# Fitting a nanobody to D-dopachrome decarboxylase

The surface this nanobody covers on D-dopachrome decarboxylase, from the fish family Polypteridae, is made largely of loops, with some helix alongside. It offers a tryptophan and a phenylalanine to lean against, threonines for hydrogen bonds, a charged lysine, and the backbone at the very end of the chain.

Target sequence: MPFLDLESNIPATRFTDDFVKKLCSSAAEILSKPKERINAVVKAGLPMQIGGSMEPCVILTVSAVTVVSTAELNKEHSAKFFQFLMKELQLSEDRIVLRFCPLETWQVGKKGTVMTFL

Starting nanobody: QVQLVESGGGLVQAGGSLRLSCAASGYTSRIIEMGWFRQAPGKEREGVAAMIFKPGLPLYADSVKGRFTISRDKGKNTVYLQMDSLKPEDTATYYCAASVVTENGDLEKHWGQGTQVTVSS

This is the structural model for those sequences.
Amino acid sequence: MPFLDLESNIPATRFTDDFVKKLCSSAAEILSKPKERINAVVKAGLPMQIGGSMEPCVILTVSAVTVVSTAELNKEHSAKFFQFLMKELQLSEDRIVLRFCPLETWQVGKKGTVMTFL
Amino acid sequence: QVQLVESGGGLVQAGGSLRLSCAASGYTSRIIEMGWFRQAPGKEREGVAAMIFKPGLPLYADSVKGRFTISRDKGKNTVYLQMDSLKPEDTATYYCAASVVTENGDLEKHWGQGTQVTVSS
């Protein structure tokens, strides 16, 4: 059950429902997960700085059980997420940062319990 | 494919003890946790206890905390459930389960055949 947290200084009007659907579909394909298991939140219009610049930028945090737990997996994910973000948001690669956060089953709460018991 | 073999179920009087064991074989290097679920007739299956292999910490359902103890053979994919101070409410079929990471990185849960625990008053 992956979690996508996208933070950006780009105005919220750019992050339509269609963008969120594309982000989830792309993430499902990249992570080899069912699309219905992707959770996404977009936080737009934030004061942000990357690489000493406040020009348009994005930080995408990808948190998941298992699929973000190795350098090899994350290297492949990074290439594909960069391609998506650069295309969809018209950003150069120096305006994008990804964070991969591996989760354990006991760090994901659902149904009032943890995934360990589901 | 991971195979789970349970043992140790049976009939015991209230206040008694039982010890369950579960040995995993097959592709065991991809197991990240093992534990026990139980299901009584007409009830939903519920988690009882789990051993999370890294960092090697147990997790218990509130209903069994302080009475049940899960342990693991060091470096082995075998877990034990020591069940003390058993109550009639503990009567259920107990299933060993293992969480396995597939080659695609998916998380799958594998199940044993189940062993019956019956606690009489």

Every structure here is modelled, and every ranking is a prediction drawn from the modelled interface, not a measurement. Residues are numbered sequentially along each chain, with no antibody numbering scheme.

At the start, the binder's E33 in CDR1 hydrogen-bonds to target T105, and its framework F37 rests on target F117. In CDR2, I52 meets target W106, while L59 lies across target T116 and F117. In CDR3, V101 and G105 engage target T66, D106 forms a salt bridge with target K33, and K109 hydrogen-bonds to the backbone of target T116 and L118. Each round alters the current lead, the best design so far.

## 1. E33A

The binder's E33 lies against target T105 and hydrogen-bonds to it. What happens when it is trimmed to alanine?

The variant ranks lower than the starting design and yields no reliable pose. The likely cost is the carboxylate and its reach, since a methyl group cannot accept a hydrogen bond.

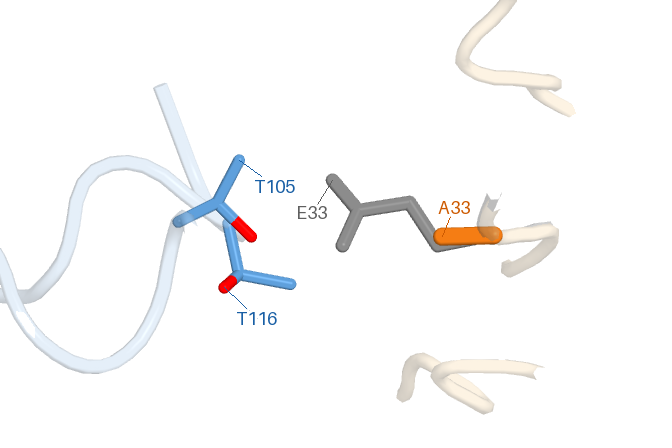
E33A beside target T105 and T116, with the old side chain in gray, the new one in orange and target residues in blue. The close-ups each come from a single predicted structure, whose polar contacts are dashed; the text goes by what most predictions agree on, which may be fewer bonds.

## 2. I32K

Next door in CDR1, I32 only grazes target T105. How does a long, positively charged lysine fare here?

The ranking is essentially unchanged, so isoleucine stays. K32 forms a salt bridge with target E104, but binder V101 loses its contact with target T66. Gain and loss may cancel, which is a reason to inspect the whole interface after any change.

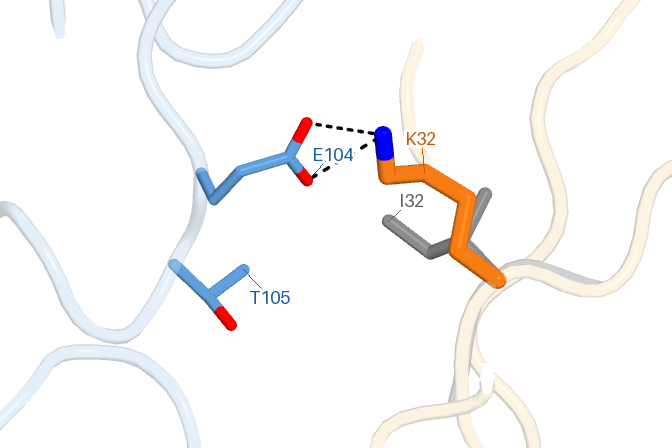
I32K with target E104 and T105.

## 3. I32Y+L107V

Binder I32 skims target T105, and L107 in CDR3 lightly brushes target K33, V65, T66, T105 and M115. What if the first grows to tyrosine while the second shrinks to valine?

Together they rank lower, and the binder's placement becomes uncertain. The ring might crowd its neighbours, or valine might leave a gap, but the two effects cannot be separated.

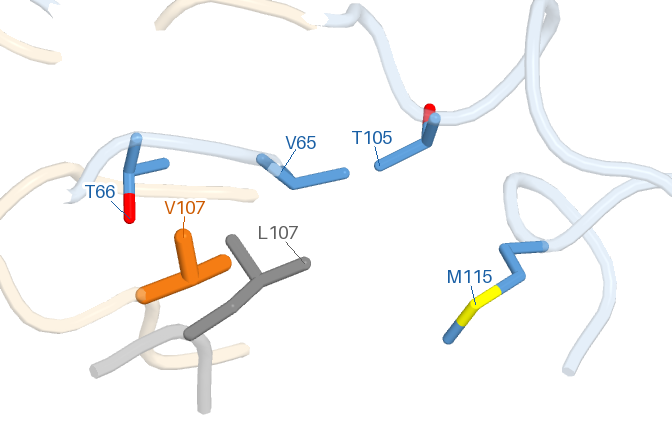
L107V among target V65, T66, T105 and M115.

## 4. L59D+K109R

The binder's L59 covers target T116 and F117, while its K109 donates hydrogen bonds to the backbone of target T116 and L118. What do aspartate and arginine do in their places?

This pair ranks below the current lead, with no dependable structure to inspect. Arginine preserves the positive charge, so suspicion falls more naturally on the acid placed beside a phenylalanine, though this round alone cannot decide.

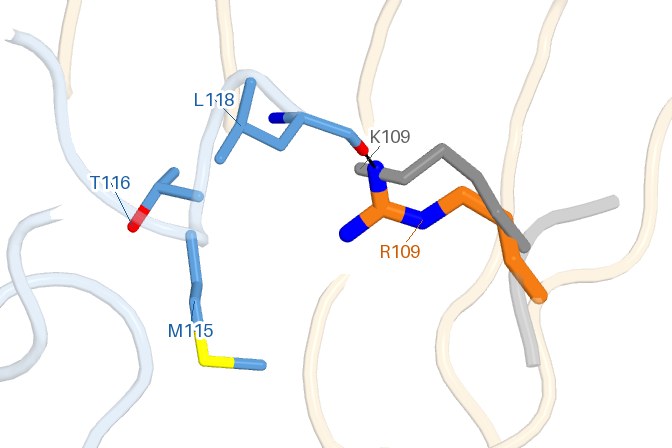
K109R near target M115, T116 and L118.

## 5. L107N+K109M

In CDR3, L107 sits loosely near target residues including T66 and M115, and K109 holds the target's terminal backbone. Suppose the leucine becomes polar asparagine and the lysine becomes nonpolar methionine: where does the design land?

It lands lower in the ranking, without a well-defined pose. Methionine cannot reproduce lysine's side-chain hydrogen bonds, a plausible cause, although asparagine may contribute.

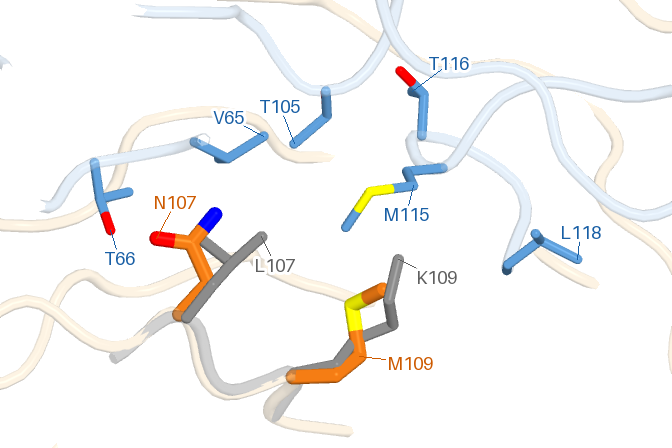
L107N+K109M laid onto the earlier design's pose, with target V65, T66, T105, M115, T116 and L118.

## 6. L59G

Binder L59 presses against target T116 and F117. What follows from removing its side chain altogether?

Glycine ranks lower, and no trustworthy arrangement of the complex emerges. Because this change comes alone, it suggests that leucine's nonpolar bulk matters here, though added backbone flexibility could also play a part.

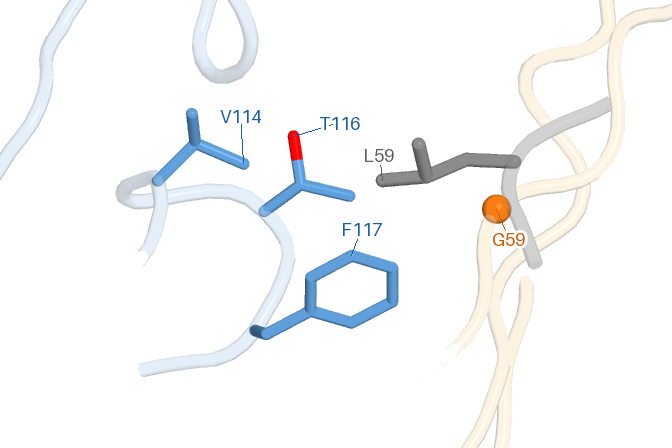
L59G with target V114, T116 and F117.

## 7. A50L

A50 in CDR2 makes only glancing contact with the same target pair, T116 and F117. How does the interface respond to a larger leucine?

The design ranks lower, and its binding geometry is unresolved. Perhaps there is too little room beside binder F37 and L59, which already occupy this patch. A light contact need not mean an empty pocket.

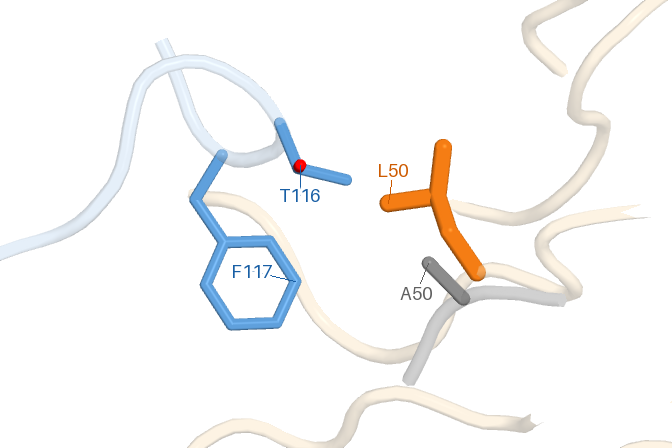
A50L beside target T116 and F117.

## 8. I52L+L59Y

In CDR2, I52 leans on target W106 and L59 on target T116 and F117. What comes of moving a branch at the first position and introducing a phenol ring at the second?

The result ranks beneath the current lead and cannot be placed reliably on the target. Both replacements retain plenty of nonpolar surface, so shape may be the issue, though either change could be responsible.

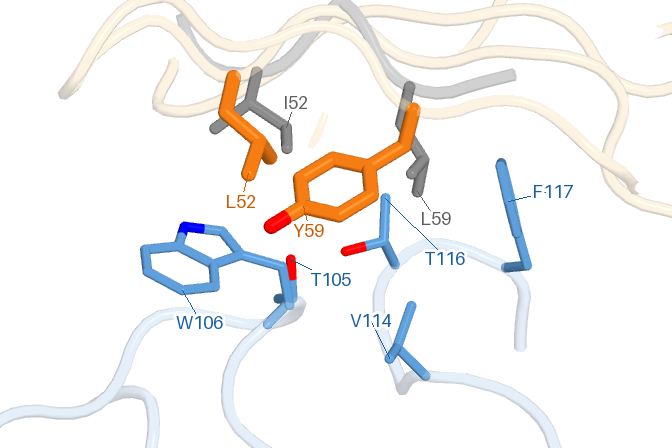
I52L+L59Y with target T105, W106, V114, T116 and F117.

## 9. A50D+I52T

Binder A50 lies at the edge of target T116 and F117, and binder I52 contacts target W106. How do aspartate and threonine compare?

They rank lower, leaving the pose in doubt. Burying polar groups costs them their bonds to water, and this aromatic patch probably offers little in return. Neither change is tested alone.

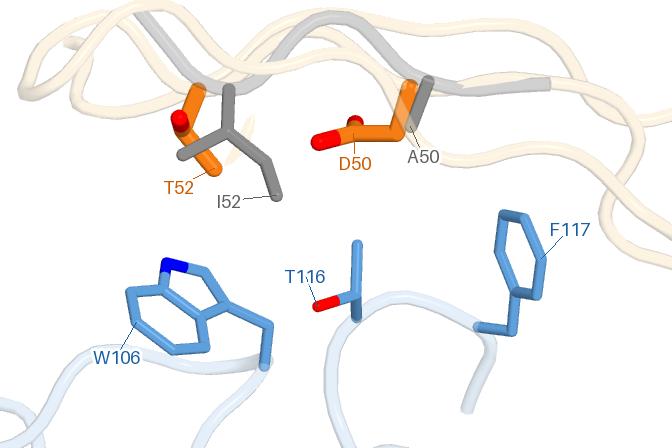
A50D+I52T near target W106, T116 and F117.

## 10. L59D

Return to binder L59, on target T116 and F117. What does aspartate do there when binder K109 is left in place?

By itself it also ranks lower, again with no convincing pose. Like glycine, it gives up leucine's hydrophobic surface, the probable common cause. Round 4 therefore needs no harm from arginine to explain it, and K109R remains an open question.

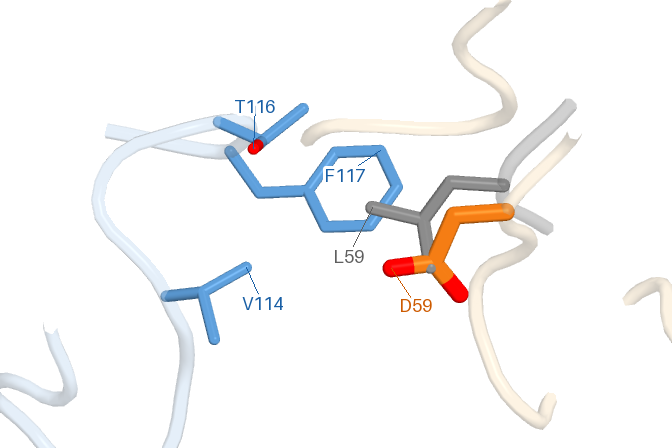
L59D with target V114, T116 and F117.

## 11. E33F+G105S

The binder's E33 hydrogen-bonds to target T105 through its side chain, and its G105 to target T66 through its backbone. What is the effect of phenylalanine and serine at these positions?

The combination ranks lower, so the starting design is still the current lead. The new contacts cannot be read with confidence. Losing glutamate could suffice, as in round 1, which leaves serine's own effect unknown.

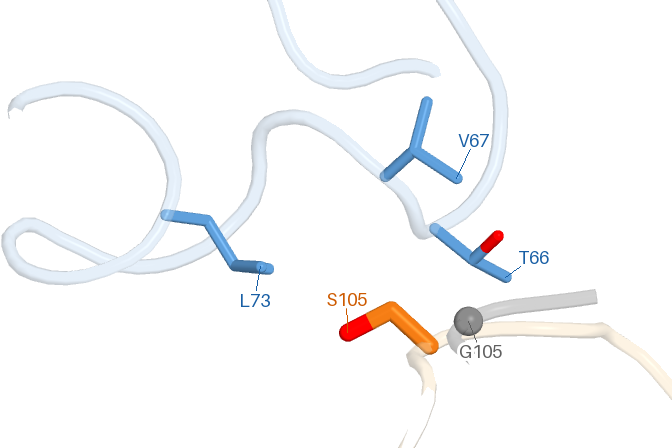
G105S near target T66, V67 and L73.

## 12. G105L

G105 in CDR3 has its backbone hydrogen bond to target T66 and no side chain. What happens when it becomes leucine?

This design ranks far higher and becomes the current lead. L105 keeps the backbone bond and reaches L73 on a target helix, while binder E33 gains contact with target T116. The likely benefit is that leucine buries nonpolar surface beyond glycine's reach without sacrificing the existing bond.

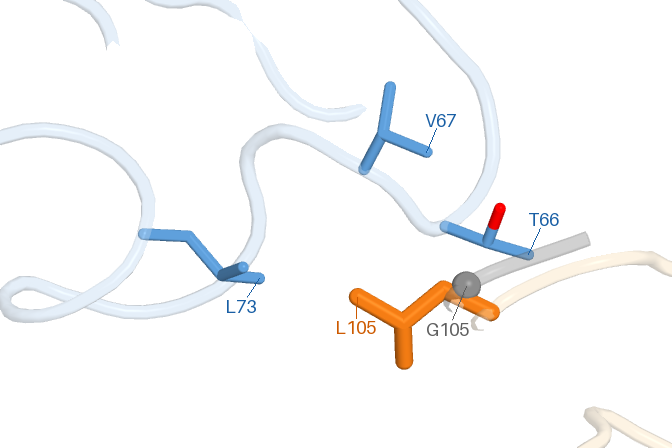
G105L near target T66, V67 and L73.

## 13. E33G+G56D

With G105L carried forward, binder E33 bonds to target T105 and nestles against it and T116. G56 in CDR2 has no consistent target partner. How does the design fare with glycine at the first position and aspartate at the second?

It ranks far lower. Neither new residue holds a steady contact, and binder L107 loses the packing against target T66 that it has in the current lead. The missing glutamate is the likelier cause, given round 1, but D56 cannot be cleared.

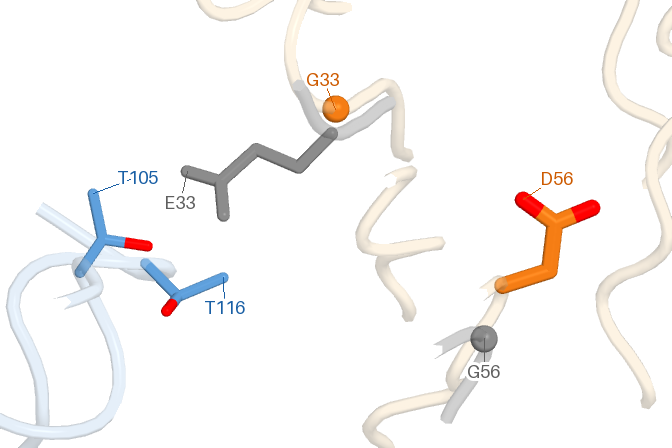
E33G+G56D with target T105 and T116.

## 14. L107W

In the current lead, binder L107 rests against target T66. What does the much larger tryptophan make of this space?

Tryptophan ranks lower. It spreads over target V65, T66, T105 and M115, yet binder V101 loses its hold on T66. The ring may win its contacts by displacing part of CDR3, so touching more of the target need not improve predicted binding.

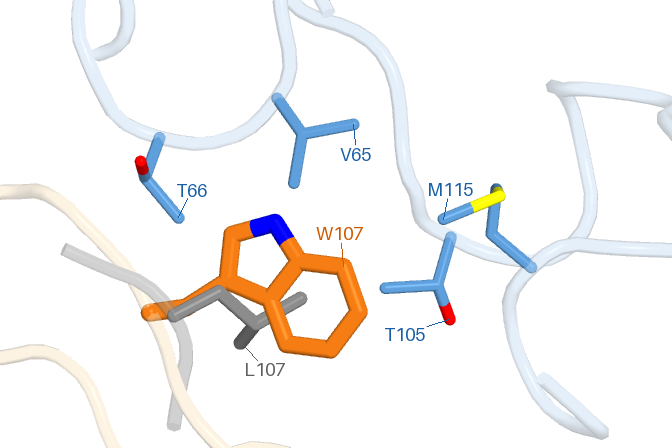
L107W among target V65, T66, T105 and M115.

## 15. L59F

Binder L59 still lies over target T116 and F117. How does phenylalanine, also hydrophobic but larger and flat, compare?

The aromatic version ranks lower. F59 contacts target W106 in place of that pair, while binder L105 picks up target V67. Taken with the glycine, aspartate and tyrosine variants, this suggests that the position needs leucine's size and shape as well as its nonpolar character.

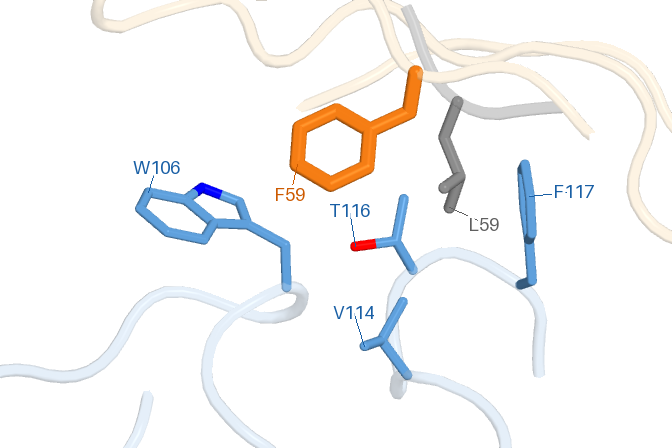
L59F with target W106, V114, T116 and F117.

## 16. V101N+D106W

In CDR3, V101 sits against target T66 and D106 pairs with the charge of target K33. What follows when they become asparagine and tryptophan?

The variant ranks far below the current lead, and its pose is unsettled. Tryptophan cannot form the salt bridge, and asparagine replaces a nonpolar contact with an amide. Either change, or both, could account for the drop.

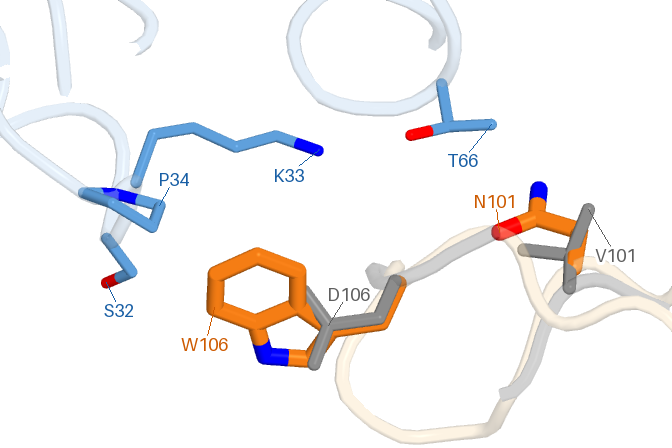
V101N+D106W near target S32, K33, P34 and T66.

## 17. P55R

P55 in CDR2 just brushes target W106. What does a long, flexible arginine do in place of this compact ring?

Arginine ranks higher and joins G105L in the current lead. R55 forms a salt bridge with target E104 and lies against W106. Elsewhere, binder L57 gains contact with target W106, and binder L105 with target V67. Arginine probably suits this spot because it can pair with an acid while resting on an aromatic ring, and removing proline may also let the loop adjust.

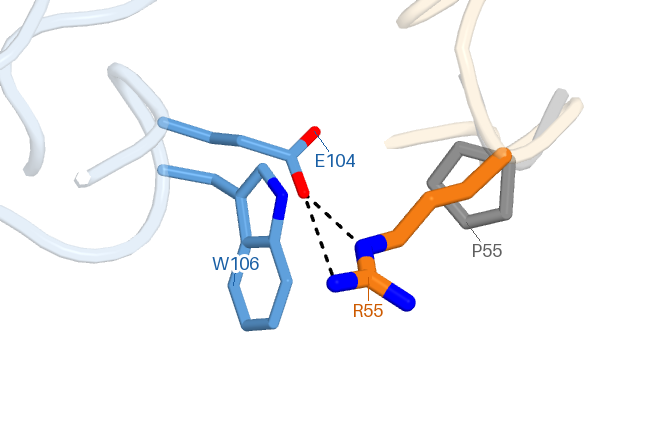
P55R beside target E104 and W106.

## 18. L57M+S99T

L57 in CDR2 now touches target W106, whereas S99 in CDR3 makes no lasting contact with the target. Where do methionine and threonine take the design?

The pair ranks higher, and both changes are kept. M57 still meets target W106, and T99 still lacks a steady partner, so the contacts at these positions do not explain the gain. Methionine might fit the ring more closely, or threonine might support CDR3 from within, but neither can take the credit alone.

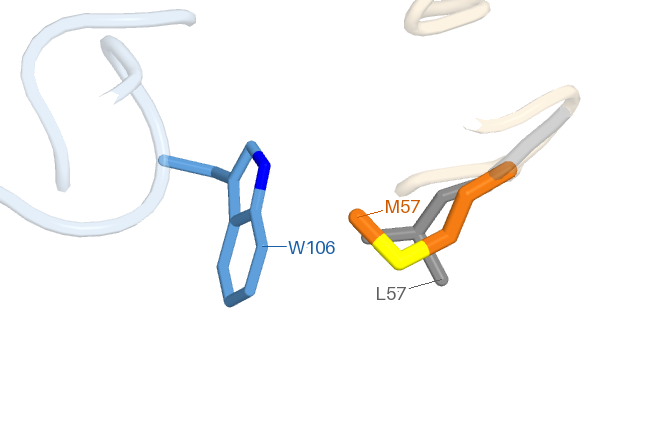
L57M beside target W106.

## The resulting design

The best design overall carries P55R+L57M+S99T+G105L. It ranks far higher than the start, and its interface is predicted with confidence.

Final nanobody: QVQLVESGGGLVQAGGSLRLSCAASGYTSRIIEMGWFRQAPGKEREGVAAMIFKRGMPLYADSVKGRFTISRDKGKNTVYLQMDSLKPEDTATYYCAATVVTENLDLEKHWGQGTQVTVSS

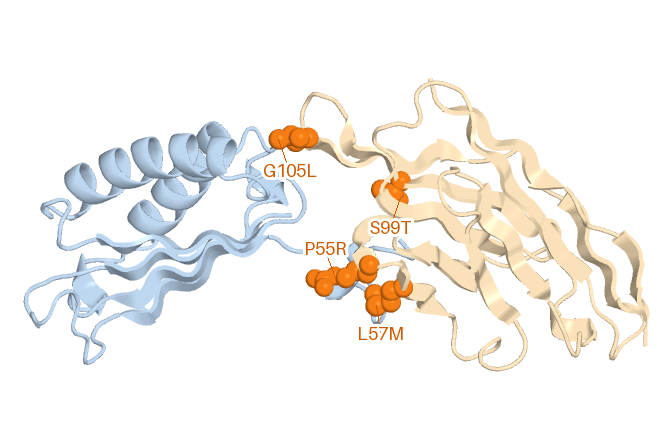
The whole final complex, with the target in pale blue, the binder in pale orange and the side chains that differ from the start as orange spheres.

## What does this target want from a binder?

The predictions favor well-fitted nonpolar side chains over target W106, T116 and F117. The binder supplies F37, I52, M57 and L59, with a small alanine at position 50. Leucine at 59 outranks smaller, charged and aromatic replacements. Along target T66, V67 and L73, the favored CDR3 residues are aliphatic: V101, L107 and especially L105, which adds hydrophobic contact while its backbone bonds to target T66 and, in the final model, K33.

Around these patches, the predictions favor matched polar partners: glutamate at binder position 33 for target T105, and arginine at 55 for target E104. The best design also retains aspartate at 106 for target K33 and lysine at 109 for the target's terminal backbone, although these are only ever changed alongside other residues.

The modelled results argue against removing binder E33, making the CDR2 residues at 50, 52 and 59 polar, or adding bulk at 50, 59 or 107. Above all, they favor side chains that reach additional target surface while leaving the established contacts in place.